# Refining an antibody Fv against a cofactor-biosynthesis domain protein from Arcobacteraceae

The target is a dinitrogenase iron-molybdenum cofactor biosynthesis domain-containing protein from Arcobacteraceae; the sequence used here may be one domain of it. Its family is associated with assembly of the metal cofactor of nitrogenase. The binder is an antibody Fv, a heavy-chain and a light-chain variable domain. No measured affinities support any statement about binding below: the structures and the outcomes alike are computed.

Target sequence: MLRVVFPTNQKMSYLSVLESNFEESEYLTVLDLNGQNISDVQIIKNPHPNSAFEIVNECKQERFGVLILPENEELPLSELKKSGVSVFLTDSKKTVLDTYSDFINDKLHKLS

Starting Fv, heavy chain then light chain: VH: DVQLQESGPSLVKPSQTLSLTCSVTGDSINSDAWSWIRKFPGNRLEYMGYVDIIGRTYYNPSLKSRISITRDTSKNQYYLDLNSVTTEDTATYYCANLPRGYWGQGTLVTVSA VL: DIVLTQSPATLSVTPGNSVSLSCRASQSIRNNLHWYQQKSHESPRLLIKYASTLESGIPSRFRGRGRGTRFRLSINSVETEDFGMYFCQQVSELSLTFGGGTKLEIK

Here is the predicted structure of the unmutated complex.
């Protein structure tokens, strides 16, 4: 089961729109995927980790596998990759649902 | 082009169940979330709830004991059931896909003895 | 629930003049506010998303402003097709709520 994470400022499940970055987002919207199908949706208050170590530790504790960004944000990509966390960039702000559709259809840009 | 069309009775007696159908064309209902909204006399709009792509529902707490939203993906339809209606449930009912701004034409349902 | 208070309830205007409609939220909703127009016997029409983003096909005389708890919809040089009801809607959290509306009518 894969957990895909989106920065959001709404509590509207996957109808929420992606916020510009994780640093400023009030919430994390988390999709649990079984294969390519959504099996659950959660809204978590963003703890705002403020170091590479805290970011990686949050991903480990929550078992986050993928982070989705609507804009470039300085993330510890090397440390995330070593921890098995992938980061994808989307071209434009969309809902979580629309971005999920792009993700499962390989339309998002993967950051290394 | 996505189109939504409400159908069902225009007159319902108090204490009965109001049942409406939304028929969707131009998109599959299992690829998005679909809502019901109503507009009372006097122009007050009320969000009622939705059904989503995994069949989960959200209901406005003011209606939660009386409302049911279901879907039939094989017919590309979703449904509203509102139990135990009173004259205060008289309104124009809309089905809608709110993120994309698609609304049905609306159907007036009058609750009267 | 987040309460949206629209004012004025009715606004009379001569075509060609400009108007501003207000919507106030009971708590901060950031920019999570939409504006709709609804003419008689029609479905609501989305005008503005997220306080200030004009929807495709909506005339540029419509402008949205605001953030937090105070929002305005402006119509520059009102045209005859603009008369009708205007609603704000918060999209910050479920349950979604709407303002009570402002009726824009010919003076």
């Amino acid at each position: 089961m894969l957990r895909v994470v989106f920065p959001t400022n709404q509590k509207m499940s996957y109808l929420s729109v992606l916020e510009s970055n994780f640093e400023e987002s009030e919430y994390l919207t988390v999709l649990d995927l079984n294969g390519q199908n959504i099996s659950d949706v959660q809204i978590i208050k963003n703890p705002h980790p403020n170091s590479a170590f805290e970011i990686v530790n949050e991903c480990k504790q929550e078992r986050f596998g993928v982070l989705i960004l609507p804009e470039n944000e300085e993330l510890p990509l090397s440390e995330l990759k070593k921890s098995g966390v992938s980061v994808f960039l989307t071209d434009s702000k969309k809902t979580v649902l629309d971005t999920y559709s792009d993700f499962i259809n390989d339309k998002l840009h993967k950051l290394s | 082009d996505v189109q939504l069309q409400e159908s069902g009775p225009s007159l319902v007696k108090p204490s009965q169940t109001l049942s409406l159908t939304c028929s969707v064309t131009g998109d599959s209902i299992n690829s998005d979330a679909w809502s019901w909204i109503r507009k009372f006399p006097g122009n007050r709009l009320e969000y009622m709830g939705y059904v989503d792509i995994i069949g989960r529902t959200y209901y406005n707490p003011s209606l939660k004991s009386r409302i049911s939203i279901t879907r039939d993906t094989s017919k590309n339809q979703y449904y509203l059931d509102l139990n135990s209606v009173t004259t205060e449930d008289t309104a124009t009912y809309y089905c809608a896909n709110l993120p994309r701004g698609y609304w049905g034409q609306g159907t007036l349902v009058t609750v009267s003895a | 629930d987040i309460v949206l208070t629209q004012s004025p309830a009715t606004l009379s205007v001569t075509p060609g003049n400009s108007v501003s409609l207000s919507c106030r939220a009971s708590q901060s909703i950031r920019n999570n506010l939409h504006w709709y127009q609804q003419k008689s016997h029609e479905s609501p029409r989305l005008l503005i998303k997220y306080a200030s983003t004009l929807e495709s096909g909506i005339p540029s005389r419509f402008r949205g402003r605001g953030r937090g708890t105070r929002f305005r919809l402006s119509i520059n040089s009102v045209e005859t097709e603009d008369f009708g009801m205007y609603f704000c809607q918060q999209v910050s959290e479920l349950s979604l709520t709407f303002g009570g509306g402002t009726k824009l009518e010919i003076k």

Residues are numbered sequentially along each chain, not by an antibody scheme.

The site centers on a target loop running from Asn9 to Val17. In the starting model, the light chain covers its first half. Light-chain Asn32 hydrogen-bonds to the backbone of target Asn9, Ser92 and Leu94 pair backbone to backbone with target Lys11, Glu93 forms a salt bridge with Lys11, and Val91, Leu94 and Leu96 surround target Met12. The heavy chain takes the other half. Its Ala33 and Tyr50 meet target Leu15, Asp52 and Ile53 engage target Tyr14, Ile54 lies against target Ile38, and Arg56 forms a salt bridge with target Asp40. Target Leu97 sits at the heavy-chain edge. In each trial, one or two replacements are made in the best design so far, the parent sequence.

## 1. Light-chain N32I

The affinity of the light-chain N32I variant, set against the parent sequence, is predicted to come out behind. In the parent, Asn32 in CDR-L1 hydrogen-bonds to the backbone of target Asn9 and rests against target Gln10. Ile32 touches both residues but has no polar group to replace that hydrogen bond. The likely reason is that a purely nonpolar side chain suits this polar patch poorly. The parent stays unchanged.

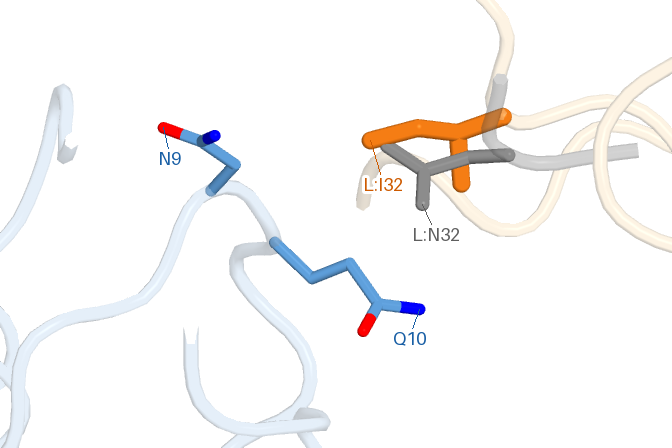
Light-chain N32I, old side chain gray and new one orange, beside target Asn9 and Gln10 in blue. Throughout, dashed lines are the polar contacts of just the one model drawn; the discussion ignores those that don't recur across predictions.

## 2. Heavy-chain I53L

The heavy-chain I53L variant should bind the target about as well as the parent sequence, according to the model. Residue 53, in CDR-H2, keeps its backbone hydrogen bond to target Tyr14 and its contacts with Tyr14 and Leu97; only the contact with target Ile38 disappears. Isoleucine and leucine are similar in size and greasiness, which probably explains the small effect. The parent is retained.

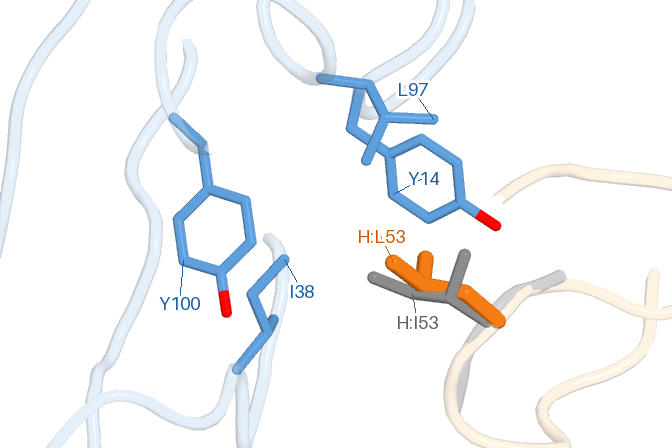
Heavy-chain I53L near target Tyr14, Ile38, Leu97 and Tyr100.

## 3. Heavy-chain D32Y with light-chain L96I

Predicted binding by the D32Y/L96I variant, heavy-chain and light-chain replacements respectively, resembles that of the parent sequence. Asp32 in CDR-H1 makes only marginal contact with target Leu15 and Leu97, whereas Tyr32 lies against Leu97 and hydrogen-bonds to target Asp98. In CDR-L3, Ile96 contacts target Met12 just as Leu96 does. The contacts do not explain why the additions at position 32 bring no predicted gain, and the pairing could hide opposing effects. The parent carries on as before.

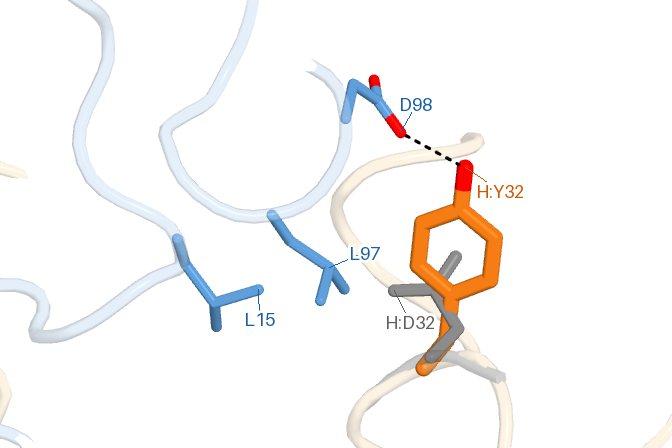
Heavy-chain D32Y near target Leu15, Leu97 and Asp98.

## 4. Light-chain S92A

The affinity of the light-chain S92A variant, set against the parent sequence, is predicted to come out even. Ser92 in CDR-L3 meets target Lys11 through a backbone-to-backbone hydrogen bond, and Ala92 keeps it. The serine side chain has no listed contact of its own, so trimming its hydroxyl plausibly costs little. The parent remains in place.

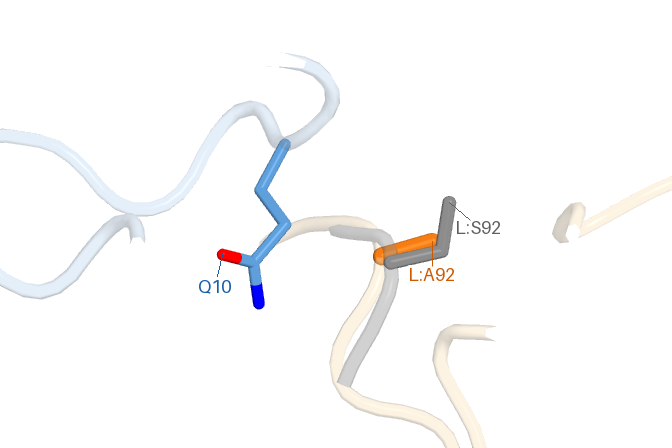
Light-chain S92A near target Gln10.

## 5. Light-chain L94M

The light-chain L94M variant is expected to bind the target as well as the parent sequence does. Leu94, also in CDR-L3, pairs with the backbone of target Lys11 and sits against target Met12. Met94 does both. One flexible, nonpolar side chain takes over from another of similar size, which is probably why little changes. The parent is kept.

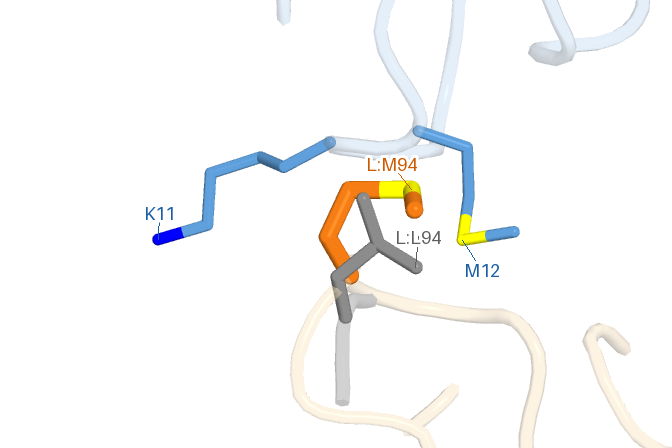
Light-chain L94M near target Lys11 and Met12.

## 6. Light-chain S92Q/L94F

Predicted binding by the light-chain S92Q/L94F variant surpasses that of the parent sequence. Gln92 keeps the backbone pairing with target Lys11 and adds a side-chain hydrogen bond to the backbone of target Asn9. Phe94 preserves its predecessor's contacts with Lys11 and Met12, now with an aromatic ring. On the heavy chain, Pro99 gains contact with target Leu15 while Ile53 loses Leu97. The longer, polar glutamine may well help, but the two replacements arrive together and their shares cannot be separated. Both are carried forward in the new parent.

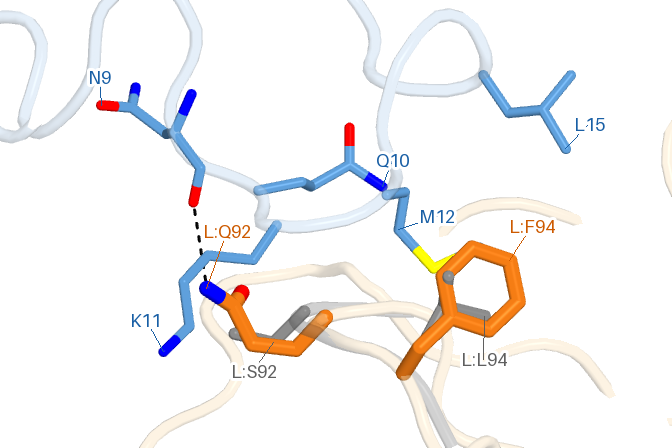
Light-chain S92Q and L94F near target Asn9, Gln10, Lys11, Met12 and Leu15.

## 7. Light-chain R30T/F94S

The affinity of the light-chain R30T/F94S variant, set against the parent sequence, is predicted to fall far behind. Arg30 in CDR-L1 contacts target Asn9 and forms a salt bridge with target Glu26; Thr30 makes no steady contact. Ser94 keeps the backbone pairing with target Lys11 and adds a side-chain hydrogen bond to that residue's backbone, but gives up Met12. Losing a charge pair and a greasy contact at once plausibly accounts for the large drop, though the trial cannot divide the blame. The parent keeps Arg30 and Phe94.

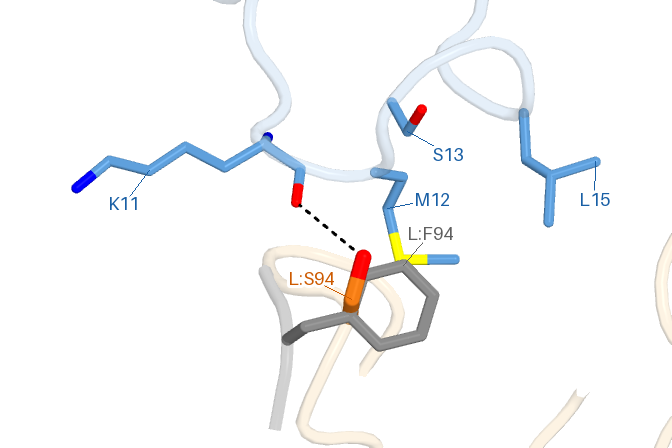
Light-chain F94S near target Lys11, Met12, Ser13 and Leu15.

## 8. Light-chain N32H

The light-chain N32H variant should bind the target more tightly than the parent sequence, by the model's estimate. In this parent, Asn32 hydrogen-bonds to the target Gln10 side of the loop and rests against that residue. His32 spreads over target Asn9, Gln10 and Glu19, and hydrogen-bonds to Glu19. A larger ring that is still polar probably suits this patch because it adds contact surface without giving up hydrogen bonding. His32 joins the parent.

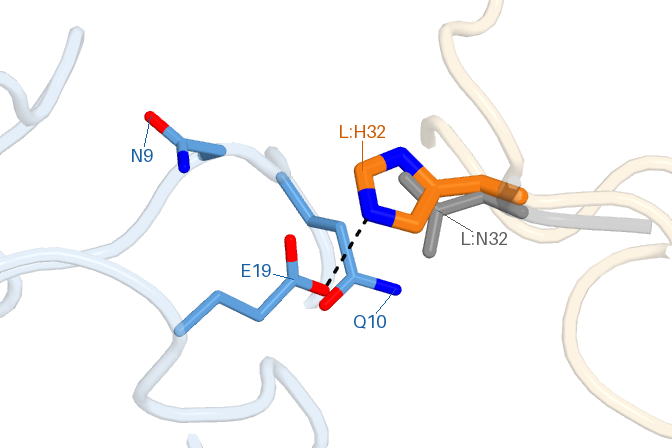
Light-chain N32H near target Asn9, Gln10 and Glu19.

## 9. Light-chain H32S/Q92Y

Predicted binding by the light-chain H32S/Q92Y variant trails that of the parent sequence. Ser32 makes only slight contact with target Gln10, so the histidine's contacts with Asn9 and Glu19 go. Tyr92 retains the backbone pairing with target Lys11, touches Gln10 and hydrogen-bonds to target Glu26, but loses the glutamine's bond to the backbone of Asn9. Nearby, light-chain Asn31 picks up a hydrogen bond to Glu19. The small serine probably leaves too much of the patch uncovered, although Tyr92 may share responsibility. His32 and Gln92 stay in the parent.

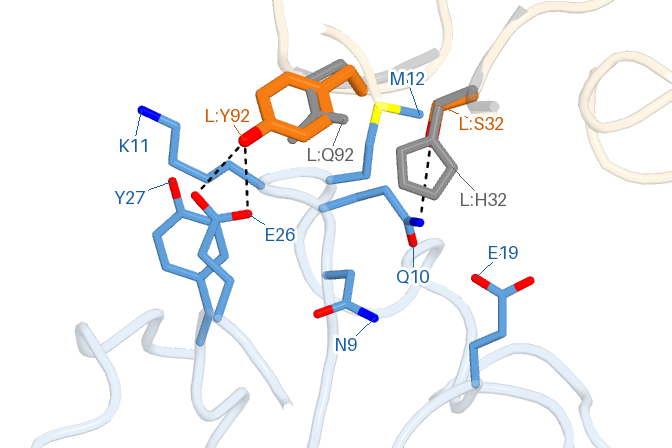
Light-chain Q92Y and H32S near target Asn9, Gln10, Lys11, Met12, Glu19, Glu26 and Tyr27.

## 10. Heavy-chain A33V

The affinity of the heavy-chain A33V variant, set against the parent sequence, is predicted to come out ahead. Ala33 in CDR-H1 reaches only target Leu15, while Val33 meets both Leu15 and Tyr14. Around it, heavy-chain Asp52 gains a hydrogen bond to Tyr14 as Ile53 loses its backbone hydrogen bond to the same residue. The modest increase in nonpolar bulk is the likely source of the benefit. Val33 enters the parent.

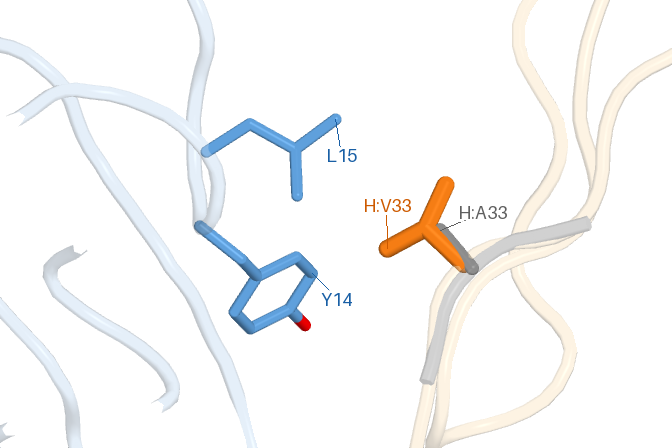
Heavy-chain A33V near target Tyr14 and Leu15.

## 11. Light-chain F94E

The light-chain F94E variant should bind the target less tightly than the parent sequence, the model suggests. Glu94 still pairs with the backbone of target Lys11 and still touches target Met12, while light-chain His32 loses its contact with target Glu19. The contact pattern at position 94 is thus unchanged, but its chemistry is not: a charged side chain is probably a poorer neighbor for Met12 than an aromatic ring. Phe94 remains in the parent.

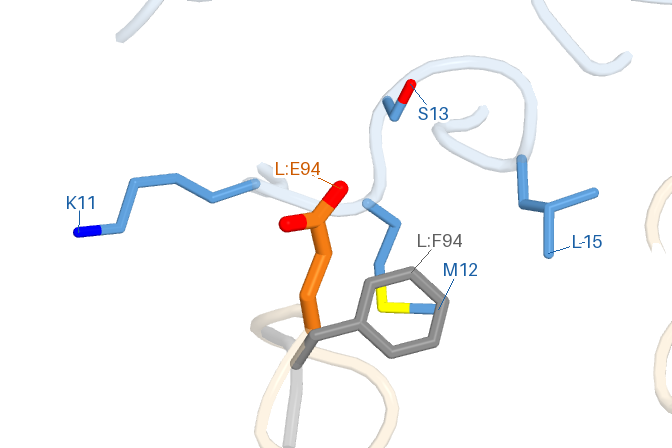
Light-chain F94E near target Lys11, Met12, Ser13 and Leu15.

## 12. Heavy-chain I53P/P99R

Predicted binding by the heavy-chain I53P/P99R variant surpasses that of the parent sequence. Pro53 keeps contact with target Tyr14 but gives up Ile38 and Leu97. In CDR-H3, Arg99 retains Pro99's contact with target Leu15, adds Leu97 and forms a salt bridge with target Asp98. The new pairing of opposite charges is a plausible source of the gain, but no variant tests either replacement alone. Both pass into the parent.

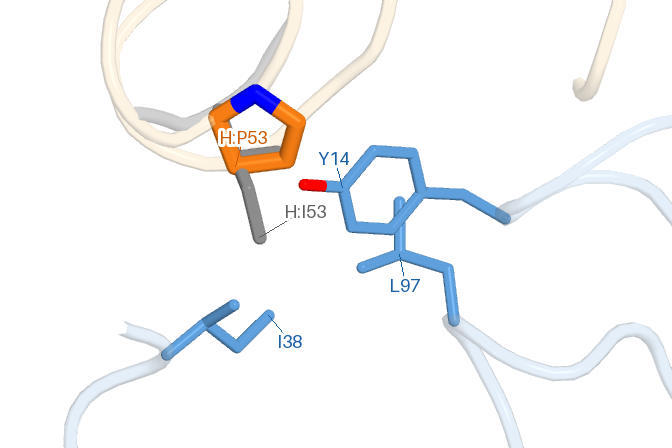
Heavy-chain I53P near target Tyr14, Ile38 and Leu97.

## 13. Heavy-chain R56H

The affinity of the heavy-chain R56H variant, set against the parent sequence, is predicted to come out even. Arg56 in CDR-H2 hydrogen-bonds to the backbone of target Ser39 and forms a salt bridge with target Asp40; His56 makes only faint contact with Ser39. Elsewhere, heavy-chain Asp32 gains contact with target Leu97, and Arg99 with Asp98. These small gains may offset the loss, but the contacts do not settle it. Arg56 stays in the parent.

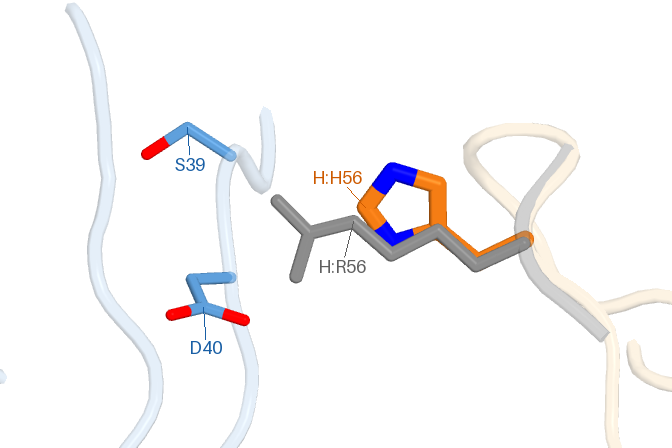
Heavy-chain R56H near target Ser39 and Asp40.

## 14. Heavy-chain D52Q/I54V

The heavy-chain D52Q/I54V variant should bind the target far less tightly than the parent sequence, according to the prediction. Gln52 reproduces Asp52's hydrogen bond and contact with target Tyr14. Val54 is different: Ile54 rests against target Ile38 and Ser39, whereas the shorter valine only grazes Asn37 and Ile38. Heavy-chain Arg99 also loses Leu97. Reduced nonpolar reach at position 54 is the more visible defect, but a cost from the lost charge at position 52 cannot be excluded. The parent is unchanged.

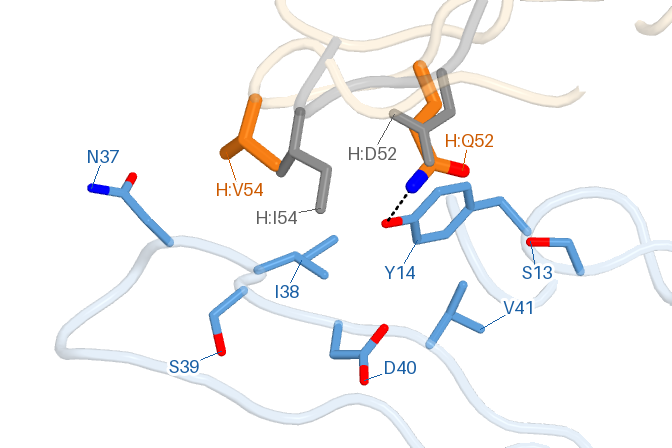
Heavy-chain D52Q and I54V near target Ser13, Tyr14, Asn37, Ile38, Ser39, Asp40 and Val41.

## 15. Heavy-chain S31Y/V33F

Predicted binding by the heavy-chain S31Y/V33F variant trails that of the parent sequence by a wide margin. Tyr31 has the same marginal contact with target Leu97 as Ser31. Phe33 keeps Tyr14 and Leu15 and even adds target Ser13, while Arg99 loses Leu97. The contacts listed do not account for so large a drop; excess bulk in CDR-H1 is one possibility, and the trial does not show which replacement matters more. Ser31 and Val33 stay.

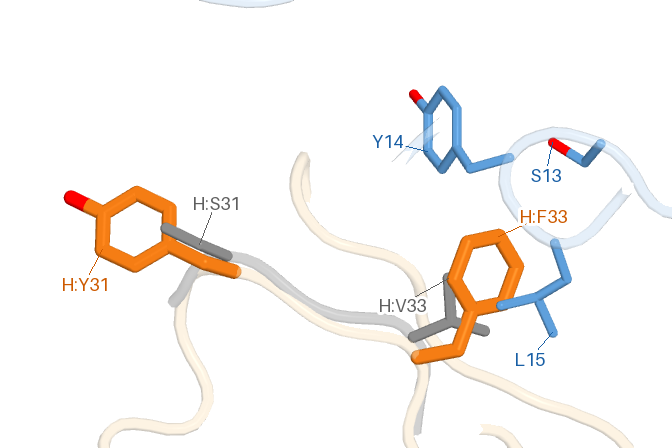
Heavy-chain V33F and S31Y near target Ser13, Tyr14 and Leu15.

## 16. Light-chain N31T

The affinity of the light-chain N31T variant, set against the parent sequence, is predicted to come out even. Neither Asn31 nor Thr31 in CDR-L1 has a steady contact with the target, so exchanging one small polar side chain for another plausibly matters little. Heavy-chain Asp32 gains contact with target Leu97, without a predicted benefit. The parent stands.

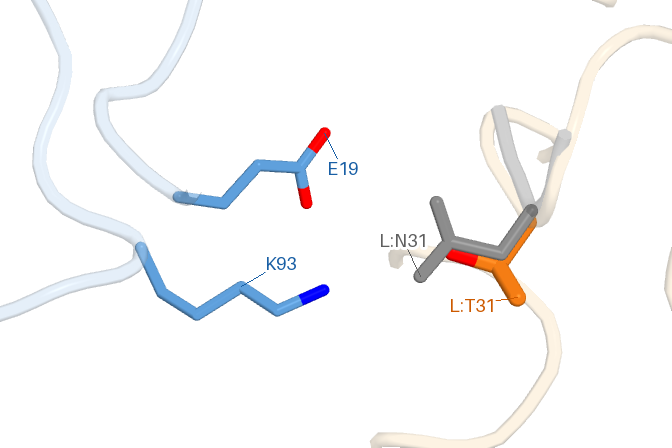
Light-chain N31T near target Glu19 and Lys93.

## The resulting design

The best design is the parent established by heavy-chain I53P/P99R. It also carries heavy-chain A33V and light-chain N32H, S92Q and L94F, and is predicted to bind far better than the starting Fv.

Final Fv, heavy chain then light chain: VH: DVQLQESGPSLVKPSQTLSLTCSVTGDSINSDVWSWIRKFPGNRLEYMGYVDPIGRTYYNPSLKSRISITRDTSKNQYYLDLNSVTTEDTATYYCANLRRGYWGQGTLVTVSA VL: DIVLTQSPATLSVTPGNSVSLSCRASQSIRNHLHWYQQKSHESPRLLIKYASTLESGIPSRFRGRGRGTRFRLSINSVETEDFGMYFCQQVQEFSLTFGGGTKLEIK

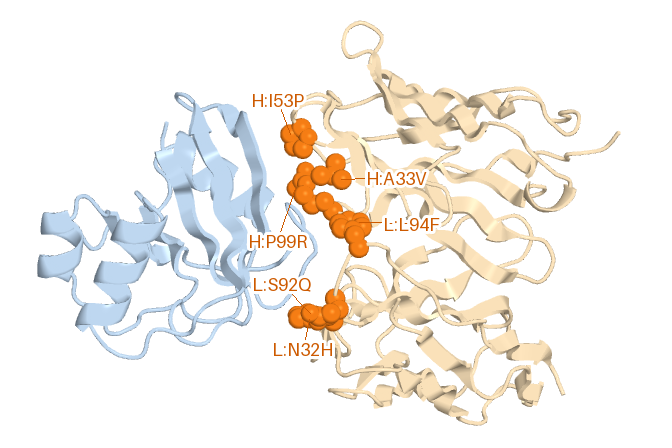
The whole final complex, with the target pale blue, the binder pale orange and the side chains that differ from the start shown as orange spheres.

## What this target wants from a binder

On the light chain, the predictions favor a polar ring at position 32, over target Asn9 and Gln10: histidine is preferred to asparagine, isoleucine fares worse, and serine does so in a paired trial. Position 94 wants a nonpolar side chain against Met12. Leucine and methionine are predicted to be equivalent, phenylalanine belongs to a favorable pair, and glutamate is disfavored. Gln92 and Arg30 look worth keeping for their polar and charged contacts with Asn9 and Glu26, though neither is tested alone.

On the heavy chain, position 33 favors valine over alanine against Tyr14 and Leu15; phenylalanine appears only in a much weaker pair. Keeping Asp52 and Ile54 is the cautious choice, since replacing them together is predicted to be costly. Arg99 offers a charge partner for Asp98, but its benefit is not separated from that of Pro53. Arg56 tolerates histidine in the model despite its salt bridge, a reminder that a visible contact is not always a decisive one. Overall, the predictions favor moderate nonpolar side chains around Met12, Tyr14, Leu15 and Ile38, and polar or suitably charged ones around Asn9, Glu26 and Asp98. They advise against greasy replacements at light-chain position 32, charge beside Met12, and trimming several contacts at once.